# A minibinder against a Sporocytophaga TIGR02453 family protein

A phenylalanine on one of the target's loops is the most distinctive residue of this site: in the starting complex, the binder surrounds it with aromatic side chains of its own. Further aromatic residues lie nearby, bordered by arginines, lysines and acidic groups. The target is a TIGR02453 family protein from Sporocytophaga, or possibly one domain of it. The binder has 63 residues, forming a long first helix, a loop and a shorter second helix. Every structure and every effect on binding described here is computed, not measured.

Target sequence: MTKDLLKFLTQLKKNNNKEWFDKNRTTYDALRKDFVAFVQVVINDIADFDDKVKSIEAKNTIFRINRDIRFSKDKTPYKKNFSAFISIKGRKSFGPGYYIHIQPGDESFVAGGVYMPEKGMLEKIRQEIDYNGKSLSKILSKASFKNTFGEMEGEKLIRAPKGYDEENPHIDLLKYKSFIVSKAITDKEIEEGKLKGLLKKYSKEMLPFIEFLYPAVIEE

Starting binder: MLTREEAQRREAAYDFFLDAFFLRALDAQGLDPDDVDYADVDYDDVPGYTPDEVRAILAEFFP

Folding the sequences together gives this model.
């Protein structure tokens, strides 16, 4: 499954047009079915330590291969990846959840957290940081976590967000617009059959970070 | 200056974000995503976001 995914995506990258895709649609359909089955295995693995994903069906986590190119300089009609988003709020949400991205050229990765949350969710996350920011700092600075994911990703405000001051002890965390960590996965690791194990390992490592974010989506 | 990895992350974020907006807009309209082209969907009616918020987010990807 995983070698055939990378092979197909490599060919798609070279031939990213409707004519080629239509001629290879049978191959795509088979790989998509295999990817859904694989993602279900990954969901089951994650459910061992994150019970909130237990009921998620893989078919509802997969994104379309088609791209919306209206806002992009890159006008190729198809994504160069197979991806899934495993979240209690579903794939229409921006988290919290686990994102799987399979793309040849060592561009595969797993990510987790909340990407560009709605205003209300962002306010709740910031309230949690203001109240429990020491807990978040501890999660992010744990040696295994930091060695795996590095720093949180994403753009930050230049100045303190509204309702907070620059002297807040957690101001550096409060300035984030998104709350995301990620880990790259190489083509070699995938070709050696390590993808399932690495996805489980990295998802488990990011769990305390995901758990810190869950209160923002679980109101009251 | 974006590194190769950072540029790839932005591309993935763009596709992820637009797919989420697309699905929310279709869901609000009762439309099946398999039957609809992106060109036929307007992001003015994305549940949870105002049109200005959507435009601001999209502008962050494509200044």
């Amino acid at each position: 499954m995983t070698k055939d995914l990378l092979k197909f995506l490599t060919q798609l990258k070279k031939n990213n047009n409707k004519e080629w895709f239509d001629k290879n649609r049978t191959t795509y359909d088979a790989l998509r079915k295999d990817f859904v089955a694989f993602v279900q295995v990954v969901i089951n693995d994650i459910a061992d330590f994150d019970d909130k994903v237990k009921s998620i069906e893989a078919k509802n986590t997969i994104f379309r291969i088609n791209r919306d190119i209206r806002f992009s300089k890159d006008k190729t009609p198809y994504k160069k990846n197979f991806s899934a988003f495993i979240s209690i709020k579903g794939r229409k949400s921006f988290g919290p959840g686990y994102y799987i991205h399979i793309q040849p050229g060592d561009e595969s990765f797993v990510a987790g957290g909340v990407y560009m949350p709605e205003k209300g969710m962002l306010e709740k996350i910031r309230q949690e940081i203001d109240y429990n920011g020491k807990s978040l700092s501890k999660i992010l600075s744990k040696a295994s976590f930091k060695n795996t994911f590095g720093e949180m990703e994403g753009e930050k405000l230049i100045r303190a967000p509204k309702g907070y001051d620059e002297e807040n002890p957690h101001i550096d965390l409060l300035k984030y617009k998104s709350f995301i960590v990620s880990k790259a996965i190489t083509d070699k690791e995938i070709e050696e059959g390590k993808l399932k194990g690495l996805l489980k390992k990295y998802s488990k490592e990011m769990l305390p970070f995901i758990e810190f974010l869950y209160p923002a989506v679980i109101e009251e | 200056m974006l590194t190769r990895e950072e540029a790839q992350r932005r591309e993935a974020a763009y596709d992820f974000f637009l797919d989420a907006f697309f699905l929310r807009a279709l869901d609000a309209q009762g439309l099946d995503p398999d039957d609809v082209d992106y060109a036929d969907v307007d992001y003015d009616d994305v549940p949870g976001y105002t049109p200005d918020e959507v435009r601001a987010i999209l502008a962050e990807f494509f200044p």

The phenylalanine in question is the target's F94. Each candidate is made from the current lead, initially the starting binder, and compared with it. Edits always refer to binder positions.

## The binder's loop and second helix

The first candidate carries P51→E, replacing a proline in the second helix that has no steady contact with the target. With this edit, the predicted hold on the target is essentially unchanged. The glutamate finds no lasting partner either, and the edit is set aside.

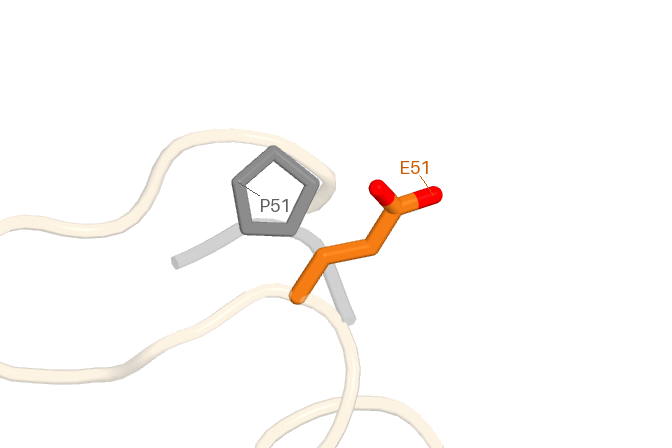
P51→E, with no target residue close enough to draw; close-ups show the old side chain in gray, the new one in orange and target residues in blue. Here and below, any dashes link polar atoms that lie close in one sampled model; the text goes by what most predictions agree on, which may be fewer bonds.

A39→D changes a loop alanine that only grazes the target's R70. The binder with this edit is predicted to match the current lead. Although aspartate could pair with arginine, it stays as peripheral to R70 as the alanine was, and it is not kept.

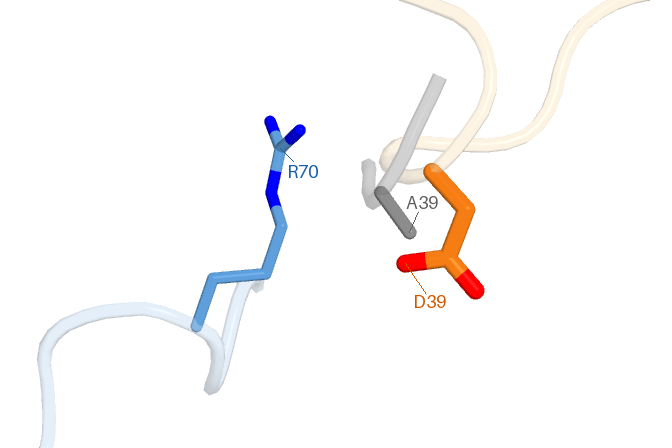
A39→D beside the target's R70.

F61→Y adds a hydroxyl to a second-helix ring that rests on the target's M116. The binder bearing it is expected to engage the target about as tightly as the current lead does. The tyrosine gives up M116 for a hydrogen bond to the target's Y115, plausibly an even trade, and the lead retains F61.

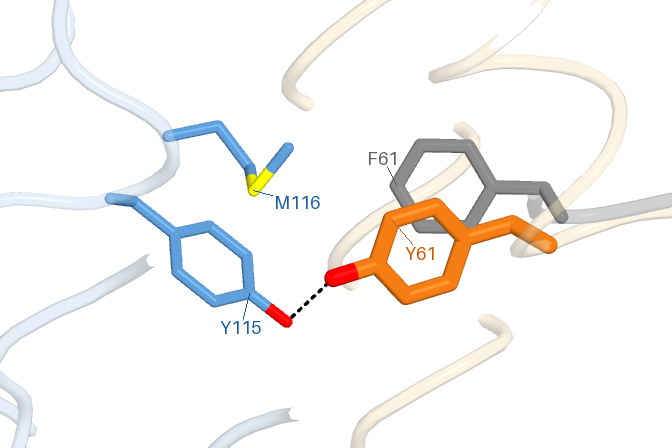
F61→Y with the target's Y115 and M116.

## The first helix and the target's acidic edges

Q8→V replaces a first-helix glutamine that lies against the target's E107 and F109 and forms hydrogen bonds to H101 and the backbone of E107. The variant is predicted to bind more strongly than the current lead, and takes its place. Valine loses the hydrogen bonds but keeps the packing, while the binder's A12 now reaches the target's Y99. A compact nonpolar group may let the helix settle closer, and the glutamine's bonds may have offered little advantage over bonds to water.

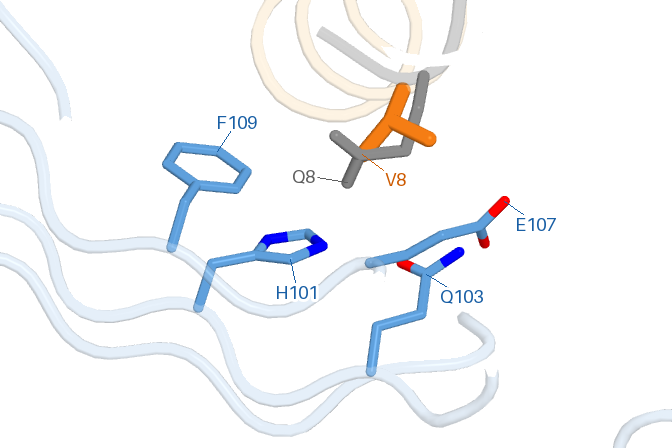
Q8→V among the target's H101, Q103, E107 and F109.

Farther along the helix, L23→Y alters a leucine that leans on the target's R91 and K92. This candidate is predicted to rank alongside the current lead. Tyrosine preserves both contacts and adds a hydrogen bond to R91, but the binder's R4 and Y14 lose packing against the target's E107 and F71, respectively. The changes may cancel, and leucine stays.

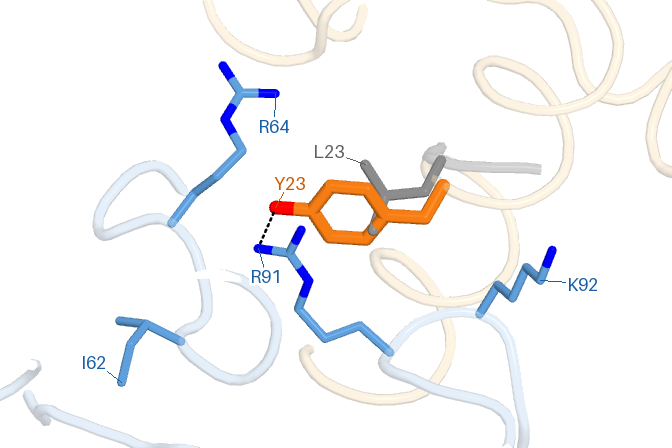
L23→Y near the target's R64, R91 and K92.

E60→A removes a second-helix negative charge that sits close to another, the target's E155. The modelled grip on the target remains about the same. Alanine has no steady contact, and the binder's A12 and Y14 slip off the target's Y99 and F71. Any relief from repulsion appears too small to matter, and the edit is dropped.

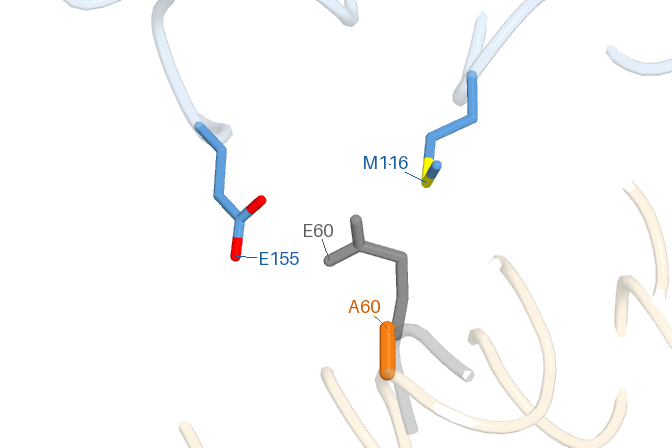
E60→A with the target's M116 and E155.

## The aromatic patch and its borders

F16→P acts on the middle of the first helix, where the phenylalanine nestles among the target's F63, F85, F94 and Y99. The binder with this edit is predicted to underperform the current lead and is discarded. No reliable pose emerges, so new contacts cannot be described. Proline cannot fill the space of the ring and lacks the amide hydrogen needed within a helix, so both lost packing and a distorted backbone are plausible causes.

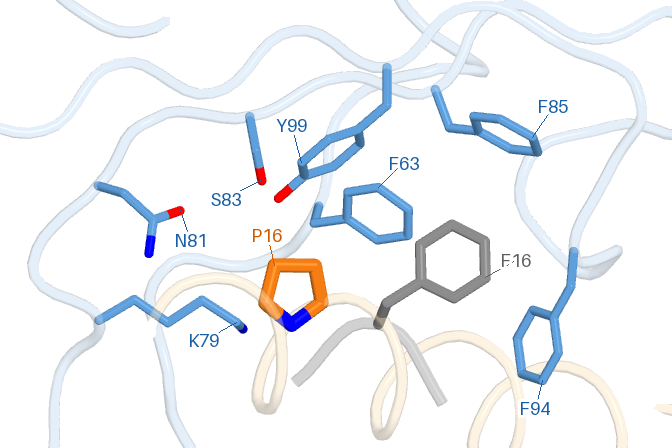
F16→P with the target's F63, F85, F94 and Y99 among the residues drawn.

R9→K exchanges one basic residue for another where arginine lies on the target's F109 and hydrogen-bonds to S182. The binder bearing lysine is expected to engage the target as tightly as the current lead does. It keeps both interactions and adds a salt bridge to the target's E153, though the binder's V8 leaves F109 and some other contacts lapse. Either long, positive side chain seems to serve, and arginine remains.

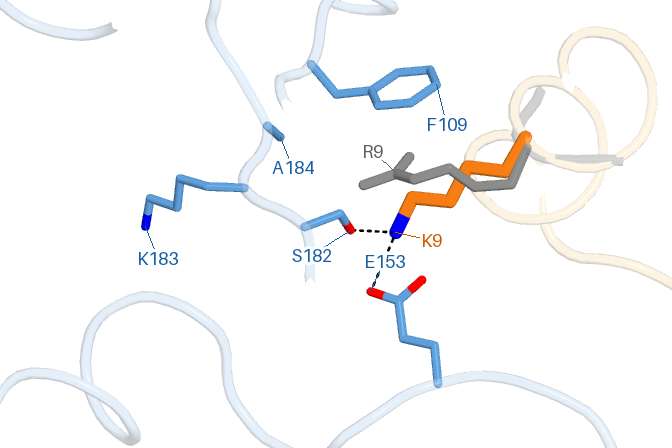
R9→K near the target's F109, E153 and S182.

The next candidate combines F16→Y/F17→Y/Y38→F. The binder's F16 occupies the aromatic patch, and F17 touches the target's F94, Y115 and M116. Its Y38 lies along the target's R64, N66, R67 and D68, with a hydrogen bond to the backbone of N66. The variant is predicted to bind about as strongly as the current lead.

Y16 gains a hydrogen bond to the target's backbone at S93 but loses Y99, and Y17 bonds to the backbone at Y115 and M116. F38 keeps its packing without the bond to N66. Salt bridges also rearrange around the binder's D15 and D19. The individual effects cannot be separated, and none of these edits is carried forward.

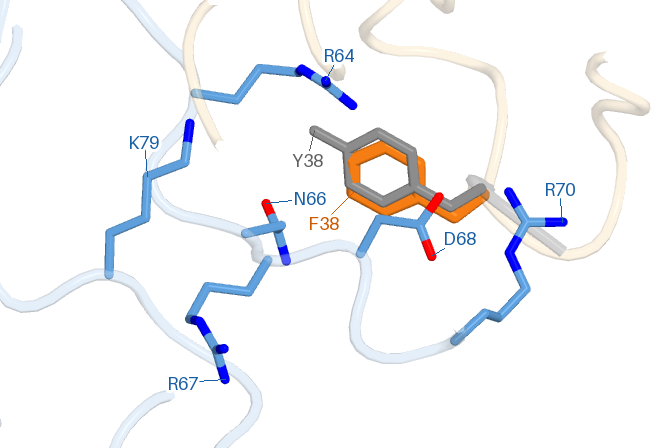
Y38→F beside the target's R64, N66, R67, D68 and R70.

A20→I enlarges a first-helix alanine that touches the target's K92 and F94. This candidate is predicted to rank above the current lead and succeeds it. Isoleucine has the same partners, although the binder's A12 loses touch with the target's Y99. The larger hydrocarbon probably covers more of the phenylalanine ring and the nonpolar stem of the lysine.

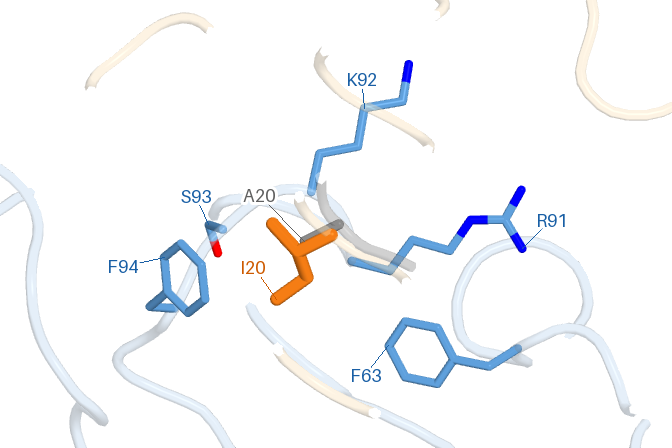
A20→I among the target's F63, R91, K92, S93 and F94.

## Around the target's R70 and E155

A39→D returns, now in a binder containing V8 and I20, where the alanine still just brushes the target's R70. The predicted hold on the target is again unchanged. Aspartate remains at the margin, and a new hydrogen bond from the binder's Y14 to the target's backbone at S72 brings no evident benefit. The lead keeps alanine.

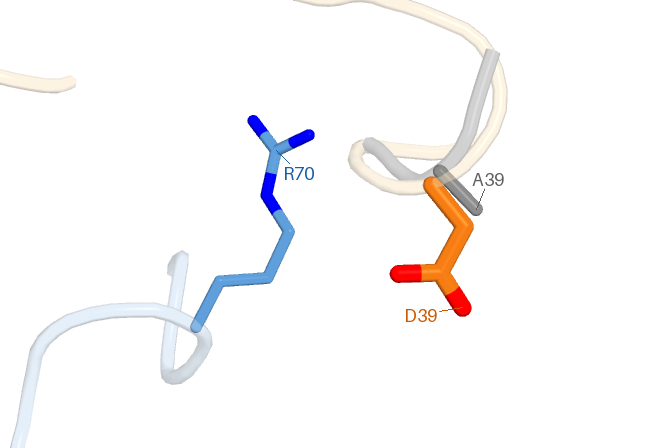
A39→D and the target's R70.

V41→I lengthens a loop residue whose backbone hydrogen-bonds to the target's R70. The binder with this edit is computed to match the current lead, and the edit is not adopted. The bond persists, as might be expected of one that does not involve the side chain.

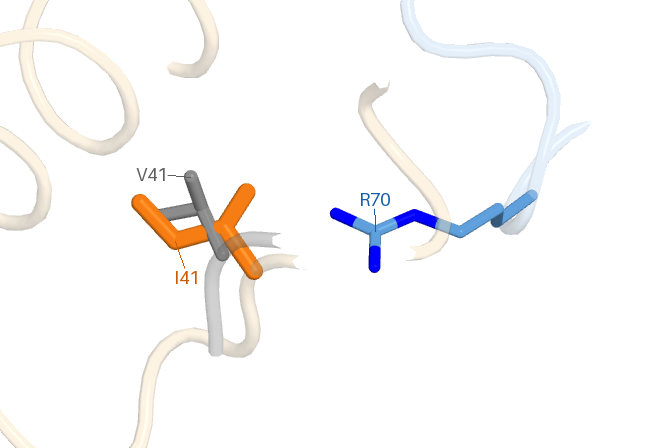
V41→I next to the target's R70.

E60→Q neutralizes the glutamate near the target's E155 while preserving its size. The binder bearing it is predicted to engage the target as tightly as the current lead does. Glutamine makes only glancing contact with the target's M116 and E155. Together with the alanine result, this suggests that the charge at position 60 matters little, and E60 stays.

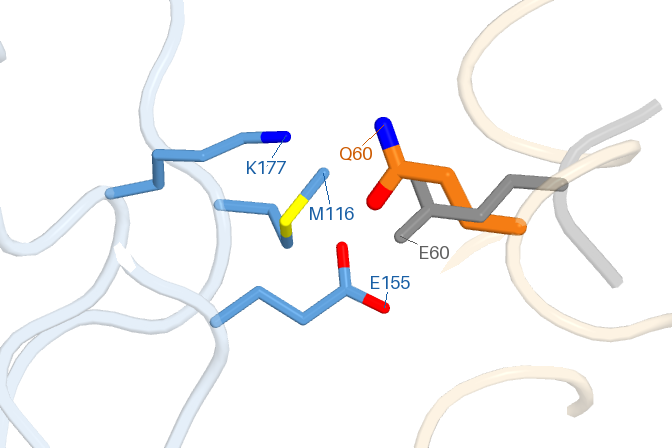
E60→Q with the target's M116, E155 and K177.

## From the aromatic patch to the flanking loops

D15→F/F16→M/A39→D changes the first helix and the loop together. The binder's D15 forms a salt bridge with the target's R67 and rests on K79, F16 sits in the aromatic patch, and A39 skims R70. The variant is predicted to bind more strongly than the current lead and replaces it, with all three edits.

F15 trades the salt bridge for packing against R67 and K79, whose long side chains can support a ring. M16 touches the same aromatic residues as F16, perhaps adapting to them more freely, while D39 remains marginal. Elsewhere, the binder's R9 pairs with the target's E153, and its E11 loses a salt bridge to K80 along with an unfavorable approach to D74. Since A39→D alone made no difference on this same lead, the helix edits are the likelier source of the gain, but neither can be credited individually.

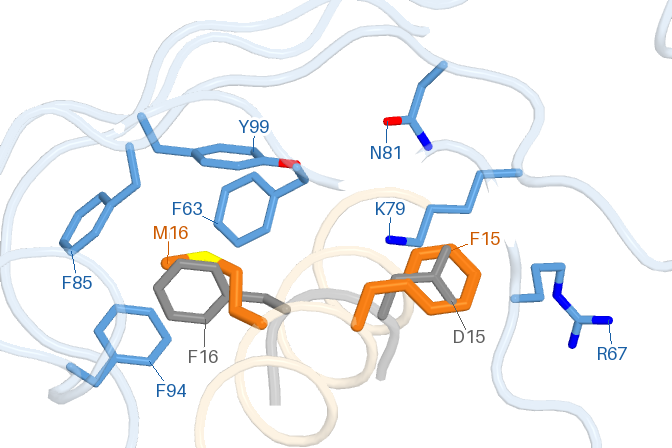
D15→F/F16→M near the target's F63, R67, K79, F85, F94 and Y99.

P51→E is then revisited, the proline still lacking any steady contact with the target. This time the candidate is predicted to rank above the current lead, and it becomes the new lead. The pose shifts, and E51 packs against the target's F71. The binder's R10 and E11 form salt bridges with the target's E155 and R67, while its F15, M16 and L18 lose contact with K79, F94 and F71, respectively. Because the same edit was neutral earlier, the benefit probably depends on the intervening edits and the altered pose more than on glutamate itself.

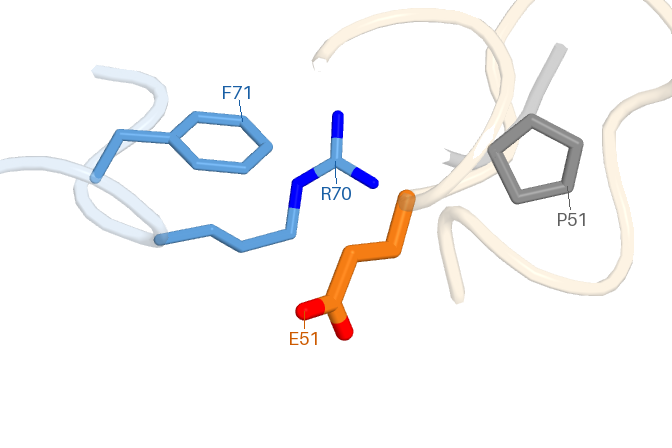
P51→E with the target's R70 and F71, the old binder laid onto the new pose.

R24→Q replaces a first-helix arginine that lies against the target's K92, hydrogen-bonds to its backbone and forms a salt bridge with E118. The modelled hold on the target stays much the same. Glutamine preserves both interactions with K92 but loses the salt bridge, and the binder's L23 comes away from K92. The ion pair seems dispensable, though with no gain the lead keeps arginine.

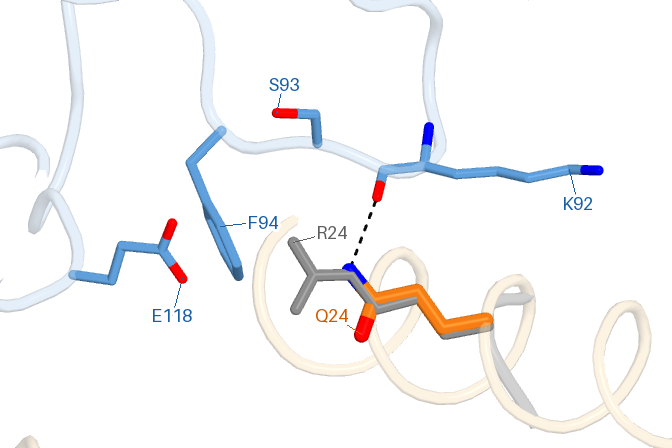
R24→Q among the target's K92, S93, F94 and E118.

## The interface as a whole

The best design carries Q8→V/D15→F/F16→M/A20→I/A39→D/P51→E. It is predicted to bind far better than the starting binder, and its interface is modelled with confidence.

Final binder: MLTREEAVRREAAYFMFLDIFFLRALDAQGLDPDDVDYDDVDYDDVPGYTEDEVRAILAEFFP

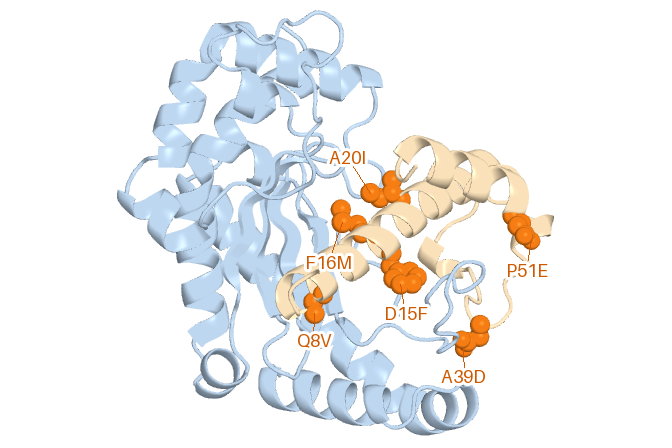
The final complex, with the target in pale blue, the binder in pale orange and side chains that differ from the start as orange spheres.

The predictions favor a continuous first helix presenting nonpolar side chains to the target's aromatic patch. Binder position 16 suits a large hydrophobic residue against the target's F63, F85 and Y99; methionine and phenylalanine both fit, whereas proline should be avoided. Isoleucine is preferred to alanine at position 20, joining the binder's F17 and F21 on the target's F94. Valine is preferred to glutamine at position 8, beside the target's E107. Phenylalanine at position 15 lies on the target's R67, though its support comes only from a combined edit.

Around this core, the final model pairs the binder's R4, R9 and R10 with the target's E107, E153 and E155. The binder's acidic E11, D19 and D27 meet the target's basic loop residues. In the final pose, the second helix covers the target's F71 with E51, V54, R55 and L58, and the once marginal D39 reaches the target's R25, N66 and Y78. The value of positions 39 and 51 may therefore depend on the rest of the design. Adding hydrogen bonds at positions 23 and 61 or neutralizing position 60 brings no predicted gain, so the predictions favor close nonpolar packing along the first helix over further polar adjustments at the rim.